# Editing a minibinder against a histidine kinase

The target, a histidine kinase from Candidatus Cloacimonadota, possibly one domain of it: MQDISLHLLDIIENSIRAQAKLIKIEILVQVMKNKLVITIEDDGVGMDAETMQKAQDPFYTTKEQREKKVGLGIPLFKQNAEMCGGGFWMKSKPGHGTKIIAEFRYDHVDRMPLGNLTDTILGAVIGHPEVDFVLKLHRHMVSGQQLDFEFDTRPVKRELEGIPLNYPEVYTLLQNEIKEGIIKTKMEEI

The starting 66-residue minibinder: MLSEYEQKKKEFLEEILKNYPGGIEFADFRRRAKAFVKENGIPPELFVKFLLEVYEEYIEILKKRQ

The two are predicted to dock like this:
């Protein structure tokens, strides 16, 4: 994996396979603390303790994992966060969804870039019209200024009143909103 | 010669330019466009087309004023 957005795509696909109806993604930059924190939370079926342990283990890759794409990309994402001065935490329980937190040292020389977050989110939103997505972007500046942005598919879908999500104009609408949030929070700097 | 639809786009554009001469967050623009479309009887299926057409013209005008 070459960037954070590609890892997010894998995690989103895991959430979709877990039958999530709501997927929340948060990106937090704390400049003074030198931290980049990525949080993904879903309301899917969750994992029991054995499955969760296996999903995080880079040396416990099975044919079943690859064929079912369960836990796709989790060991590599965890490894990259830990190698870049950060950490990785995962919480899951059957019937209670899954939450993943990946932390990076923001200025680490080997930290992968964010990548094309807009394309990742738009592809997921349009490809899975039955699922709702919340994207939160936060940056805490050295000055103490906080830059914040939230995108939530639920009010947009209500406003569309049945206009299909795969219409080119809907893509343009969503793209405008997300790109503005990325610029506002300076996420292109990651 | 403006159709009723084109006249409504001009009305909304003028309102936004008056109230937001320095810019507007896209989400706020979207919500205001939806409210306008609903209040003025514009068919719901035209909402996104209406929104984007006015937004593009609004942004173009702001760029020329810079």
């Amino acid at each position: 994996m070459q960037d954070i957005s590609l890892h997010l795509l894998d995690i989103i696909e895991n959430s979709i396979r877990a039958q999530a109806k709501l997927i929340k993604i948060e990106i937090l930059v704390q400049v003074m603390k030198n931290k980049l924190v990525i949080t993904i939370e879903d309301d899917g079926v969750g994992m029991d303790a054995e499955t969760m342990q296996k999903a995080q283990d880079p040396f416990y890759t099975t044919k079943e994992q690859r064929e079912k794409k369960v836990g796709l990309g989790i060991p590599l994402f965890k490894q990259n966060a830990e190698m870049c001065g950060g950490g990785f935490w995962m919480k899951s329980k059957p019937g209670h969804g899954t939450k993943i937190i990946a932390e990076f040292r923001y200025d680490h020389v080997d930290r992968m870039p964010l990548g094309n977050l807009t394309d990742t989110i738009l592809g997921a939103v349009i490809g899975h019209p039955e699922v709702d997505f919340v994207l939160k972007l936060h940056r805490h500046m050295v000055s103490g200024q906080q830059l914040d942005f939230e995108f939530d598919t639920r009010p947009v879908k209500r406003e569309l009143e049945g206009i299909p999500l795969n219409y080119p104009e809907v893509y343009t609408l969503l793209q405008n909103e997300i790109k503005e949030g990325i610029i506002k929070t300076k996420m292109e700097e990651i | 010669m403006l159709s009723e639809y084109e006249q409504k786009k001009k009305e909304f554009l003028e309102e936004i330019l008056k109230n937001y001469p320095g810019g507007i967050e896209f989400a706020d623009f979207r919500r205001r466009a939806k409210a306008f479309v609903k209040e003025n009887g514009i068919p719901p299926e035209l909402f996104v087309k209406f929104l984007l057409e006015v937004y593009e013209e609004y942004i173009e005008i702001l760029k020329k004023r810079q």

The site is mostly helical, with the target's hydrophobic Val156, Leu160, Val170 and Leu173 lying among acidic Glu159, Glu169, Glu177 and Glu180. The binder meets it mainly through helices 2 and 3. Below, residues numbered up to 66 are the binder's, and higher numbers are the target's.

All structures and binding outcomes here are computed, and none has been tested by experiment. Each mutant is compared with the parent sequence, meaning the best design so far.

## E25Q and F26L

Problem: Is predicted binding diminished in the E25Q/F26L mutant?

Solution: Yes, greatly, and no reliable complex emerges. In the parent sequence, loop residue Glu25 forms a salt bridge with the target's Lys184, while Phe26 on helix 2 rests against Leu173, Asn176 and Glu177. Losing the charge, the ring or both could be responsible.

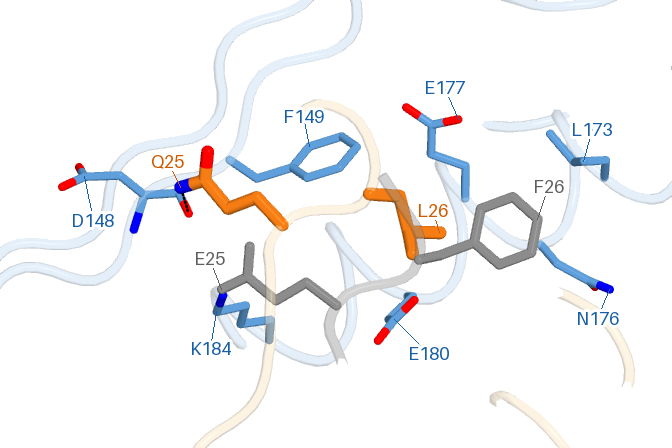
E25Q and F26L near the target's Leu173, Glu177 and Lys184, with old side chains gray, new ones orange and target residues blue. Here and below, any dashes link polar atoms that lie close in one sampled model; the text follows the consensus of the predictions, so the two can differ.

## R31Y and L52A

Problem: Briefly, what do R31Y and L52A do to predicted binding?

Solution: They impair it severely, leaving the placement uncertain. Arg31 on helix 2 only grazes Glu159, but Leu52 on helix 3 lies against Glu169 and Thr172, a surface alanine is probably too short to cover.

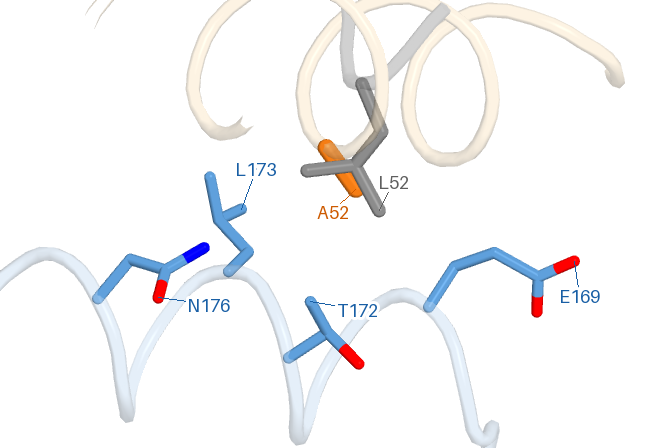
L52A beside the target's Glu169 and Thr172.

## R30V and Y55E

Problem: Is predicted binding lost with R30V and Y55E?

Solution: No, it improves, and this mutant becomes the parent sequence. On helix 2, Val30 gives up arginine's salt bridges to Glu159 and Glu177 and nestles against Glu159 and Leu160. On helix 3, Tyr55 hardly reached the target, whereas Glu55 contacts Leu173 and hydrogen-bonds to Asn176, though it sits near the like-charged Glu177.

The binder shifts, breaking the Glu25 salt bridge and Phe26's backbone hydrogen bond to Glu180, while Phe26 gains Phe151, Val156 and Leu174. This richer hydrophobic packing may outweigh the lost polar bonds, but neither edit can be credited alone.

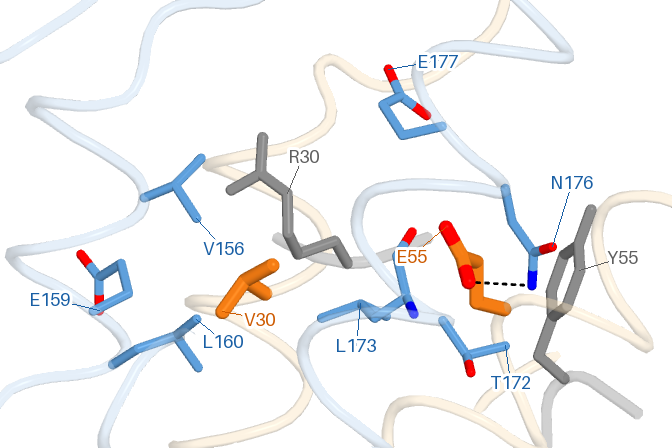
R30V and Y55E among the target's Glu159, Leu160, Leu173 and Asn176.

## F26M and L51Y

Problem: Is modelled binding diminished in the F26M/L51Y mutant?

Solution: Yes, sharply, with no dependable docking. Flexible methionine replaces the ring in Phe26's hydrophobic pocket, and tyrosine may be too bulky where Leu51, on helix 3, meets Leu173.

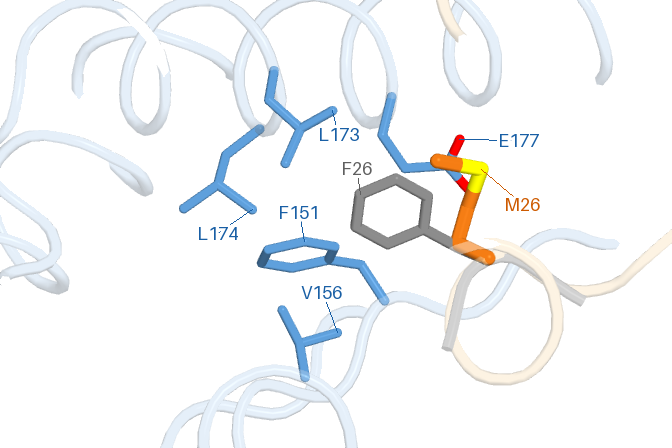
F26M overlaid on the parent's pose, by the target's Phe151, Val156 and Leu174.

## K34R and V48N

Problem: Briefly, how do K34R and V48N affect expected binding?

Solution: They impair it heavily, and the model finds no convincing fit. Lys34 on helix 2 holds Glu159 by a salt bridge and a backbone hydrogen bond. Arginine keeps the charge, so suspicion falls more on polar asparagine replacing Val48, the helix 3 contact with Ile163, Tyr167, Glu169 and Val170.

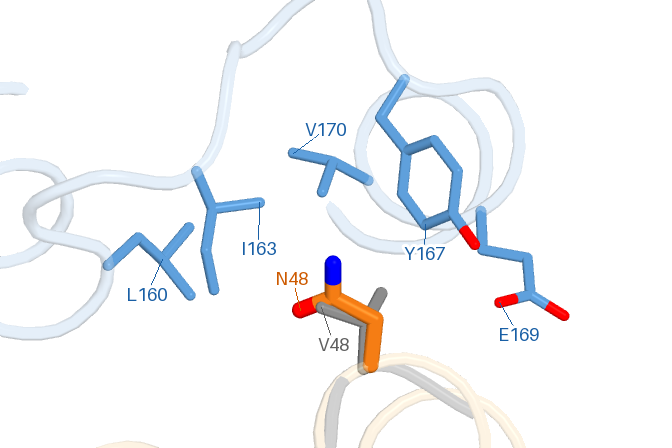
V48N overlaid on the parent's pose, by the target's Ile163, Tyr167 and Val170.

## K34E and E55K

Problem: Is predicted binding lost with K34E and E55K?

Solution: Yes, it declines steeply, and no trustworthy pose remains. Glu34 would face Glu159 with a like charge. Lys55 might suit nearby Glu177, but could forfeit the hydrogen bond to Asn176.

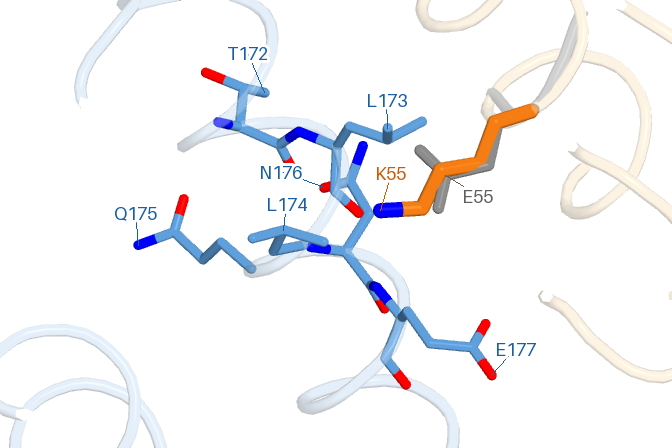
E55K overlaid on the parent's pose, by the target's Asn176 and Glu177.

## V48M and L52Y

Problem: Is computed binding diminished in the V48M/L52Y mutant?

Solution: Yes, greatly. Met48 trades Tyr167 for Leu160. Tyr52 keeps Thr172 but lets go of Glu169 and Leu173, and Glu55 loses its hydrogen bond to Asn176. The larger side chains may keep helix 3 from seating closely.

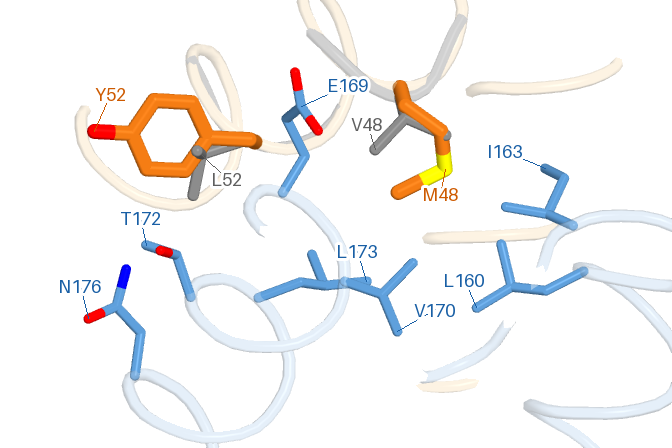
V48M and L52Y near the target's Leu160, Val170 and Thr172.

## K34A and E55N

Problem: Briefly, what do K34A and E55N mean for predicted binding?

Solution: They impair it substantially. Ala34 only brushes Glu159, without lysine's polar bonds. The shorter Asn55 keeps Leu173 but not the hydrogen bond to Asn176, which passes to Glu56. Val30 also slips off Leu160, and Phe47 off Ile163. Relieving the repulsion near Glu177 apparently cannot offset these losses.

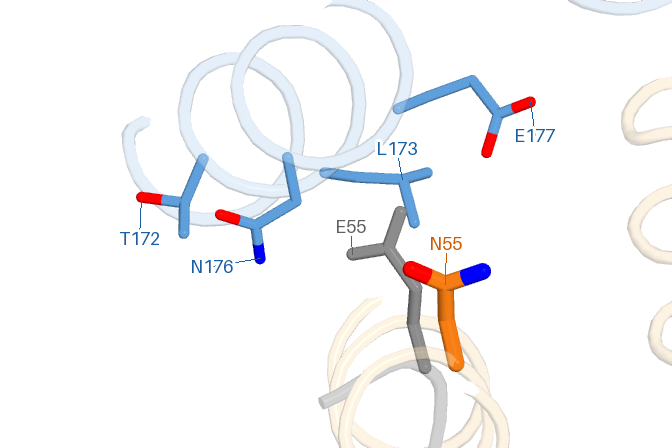
E55N near the target's Leu173 and Asn176.

## L51A and L52I

Problem: Is modelled binding lost with L51A and L52I?

Solution: Yes, it falls a long way. Ile52 keeps leucine's partners, but Ala51 scarcely reaches Leu173. Although Glu56 gains a hydrogen bond to Asn176, Val30 loses Leu160 and Val48 loses Ile163 and Tyr167, suggesting a looser hydrophobic interface.

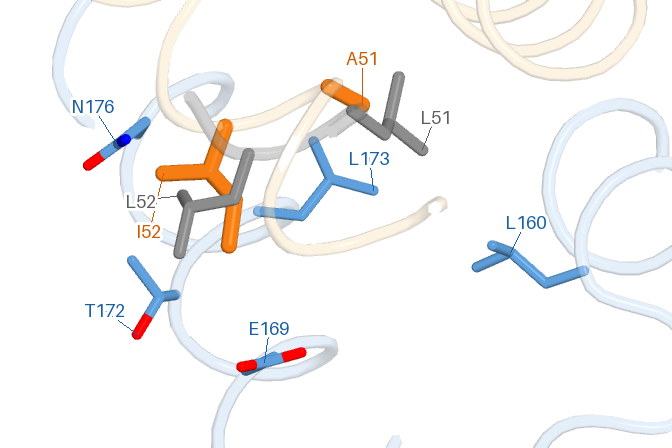
L51A and L52I by the target's Glu169, Thr172 and Leu173.

## K34Y and E55W

Problem: Is expected binding diminished in the K34Y/E55W mutant?

Solution: Yes, severely, with no credible arrangement of the pair. Tyrosine cannot form Lys34's salt bridge to Glu159, and tryptophan may crowd the spot between Leu173 and Asn176.

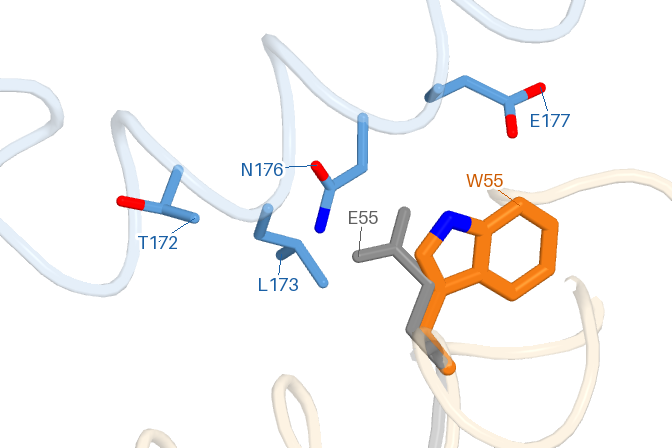
E55W overlaid on the parent's pose, by the target's Leu173 and Asn176.

## F26N and E55W

Problem: Briefly, what do F26N and E55W do to computed binding?

Solution: They impair it badly, and the pose is unresolved. Small, polar asparagine seems ill-suited to the pocket of Phe151, Val156 and Leu174, though Trp55 may share the blame.

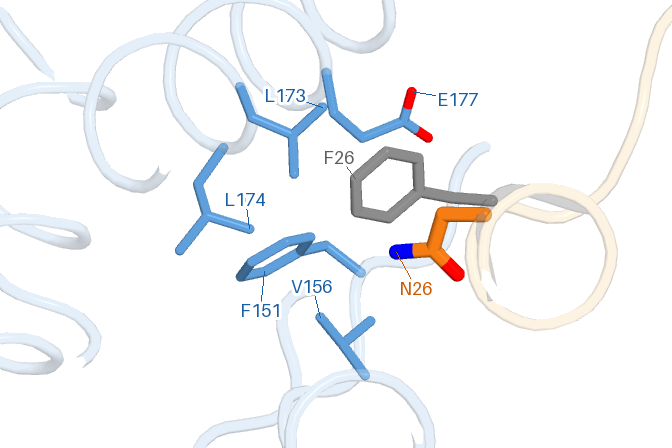
F26N overlaid on the parent's pose, by the target's Phe151, Val156 and Leu174.

## F26M and L52Y

Problem: Is predicted binding lost with F26M and L52Y?

Solution: Yes, it drops sharply. Met26 reaches all of phenylalanine's partners, while Tyr52 again loses Leu173. Phe47 leaves Leu160 and Val48 leaves Val170, although Ile59 gains Asn176 and Glu55 moves clear of Glu177. The pattern hints that tyrosine unseats helix 3, without clearing methionine.

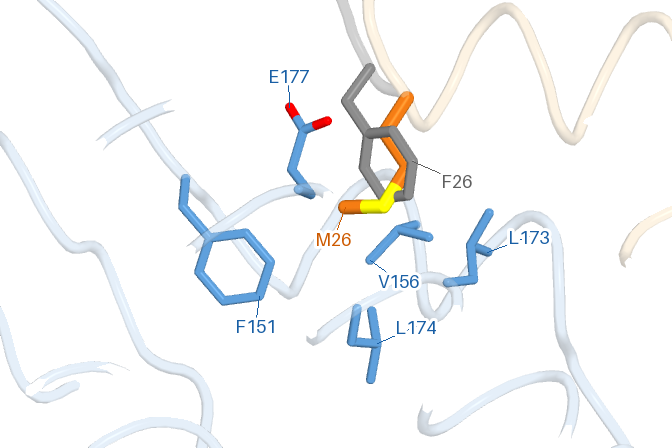
F26M among the target's Phe151, Val156, Leu173 and Leu174.

## F26Q and F47Y

Problem: Is modelled binding diminished in the F26Q/F47Y mutant?

Solution: Yes, greatly, and the binder cannot be placed with confidence. Both edits add polar groups at hydrophobic contacts: an amide in Phe26's pocket, and a hydroxyl where Phe47, on helix 3, meets Leu160 and Ile163. Burying either is probably costly.

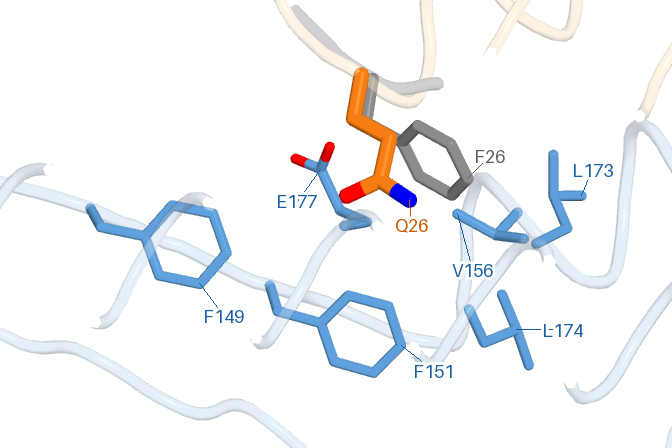
F26Q overlaid on the parent's pose, by the target's Phe151, Val156 and Leu174.

## L52K and I59K

Problem: Briefly, how do L52K and I59K affect predicted binding?

Solution: They impair it heavily. On helix 3, Lys59 exchanges isoleucine's contact with Glu180 for a salt bridge to Glu177. However, Lys52 loses Leu173, Phe26 loses Phe151, and Glu55 no longer hydrogen-bonds to Asn176. Complementary charge seems a poor substitute for close fit.

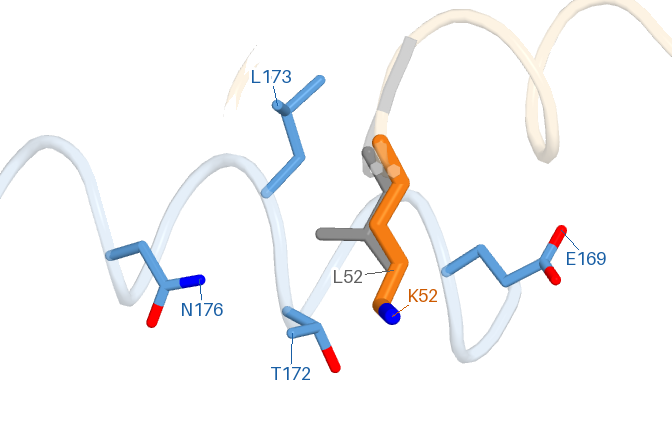
L52K near the target's Glu169, Thr172 and Leu173.

## L51M and E56A

Problem: Is computed binding lost with L51M and E56A?

Solution: Yes, it declines steeply. Met51 still touches Leu173, and Glu56 on helix 3 had only skimmed Thr172 and Asn176, so the edited positions explain little. Elsewhere, Phe26 loses Phe151, Phe47 loses Leu160 and Val48 loses Tyr167, perhaps through a subtle repositioning.

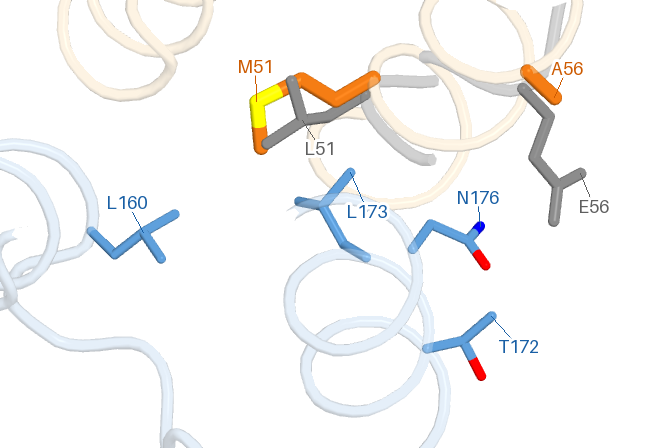
L51M and E56A near the target's Thr172, Leu173 and Asn176.

## E55Q and K63Y

Problem: Is predicted binding diminished in the E55Q/K63Y mutant?

Solution: No, it is enhanced, and this mutant becomes the parent sequence. Gln55 keeps glutamate's length and its hydrogen bond to Asn176, sheds the charge near Glu177, and adds a hydrogen bond to the backbone of Leu173. Further along helix 3, Tyr63 replaces lysine's salt bridge to Glu180 with packing and a hydrogen bond. Either edit, or both, may supply the gain.

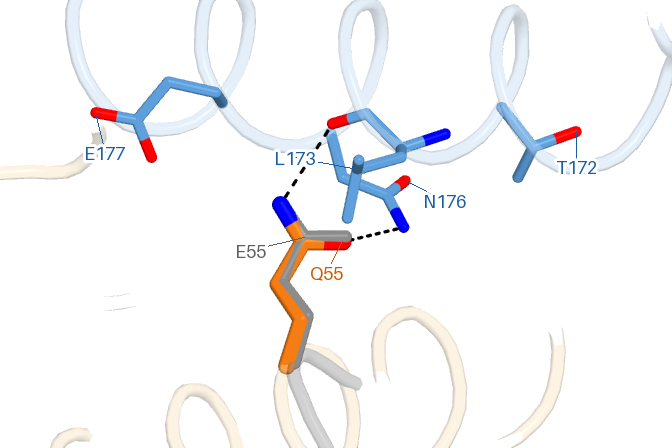
E55Q by the target's Leu173, Asn176 and Glu177.

## F26S and V30E

Problem: Briefly, what do F26S and V30E do to expected binding?

Solution: They impair it severely, and no reliable complex forms in the model. Serine would leave Phe26's pocket largely empty, and Glu30 would put a negative charge against Glu159 and Leu160.

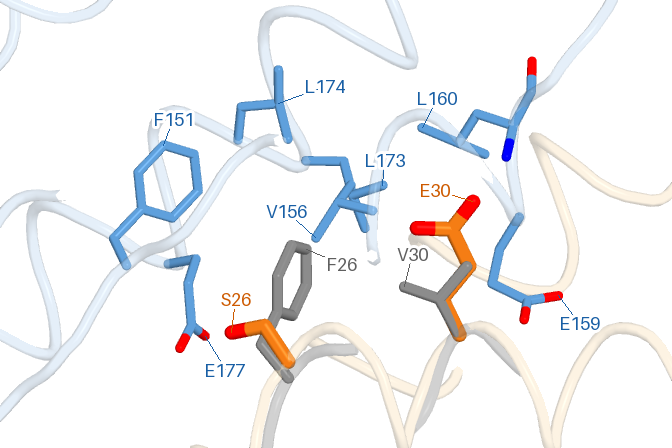
F26S and V30E overlaid on the parent's pose, by the target's Phe151, Glu159 and Leu160.

## The final design

The best design overall carries R30V, Y55Q (by way of glutamate) and K63Y. Its modelled interface is confident, and its predicted binding is far better than the starting design's.

Its sequence: MLSEYEQKKKEFLEEILKNYPGGIEFADFVRRAKAFVKENGIPPELFVKFLLEVQEEYIEILYKRQ

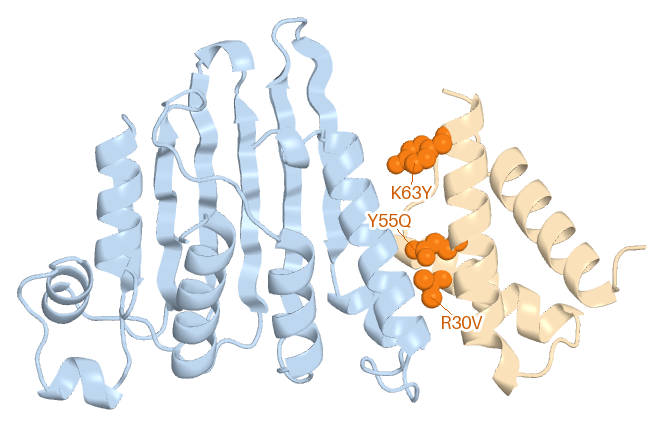
The final complex, with the target pale blue, the binder pale orange and side chains that differ from the start as orange spheres.

## What this target wants

Because the edits came in pairs, preferences at single positions are inferences. The predictions favor a hydrophobic center: the binder's Phe26 in the pocket of Phe151, Val156, Leu173 and Leu174, compact Val30 against Leu160, Phe47 and Val48 around Ile163, and Leu51 and Leu52 on Leu173.

Around that center, they favor positive Lys34 at the target's Glu159, neutral Gln55 hydrogen-bonding to Asn176 and the Leu173 backbone, and Ile59 and Tyr63 against Glu180.

They disfavor polar groups in the center, shrinking its leucines, bulky aromatics at binder positions 51, 52 and 55, and acids facing Glu159. Despite the site's acidity, a salt bridge that comes at the expense of hydrophobic packing looks like a poor trade.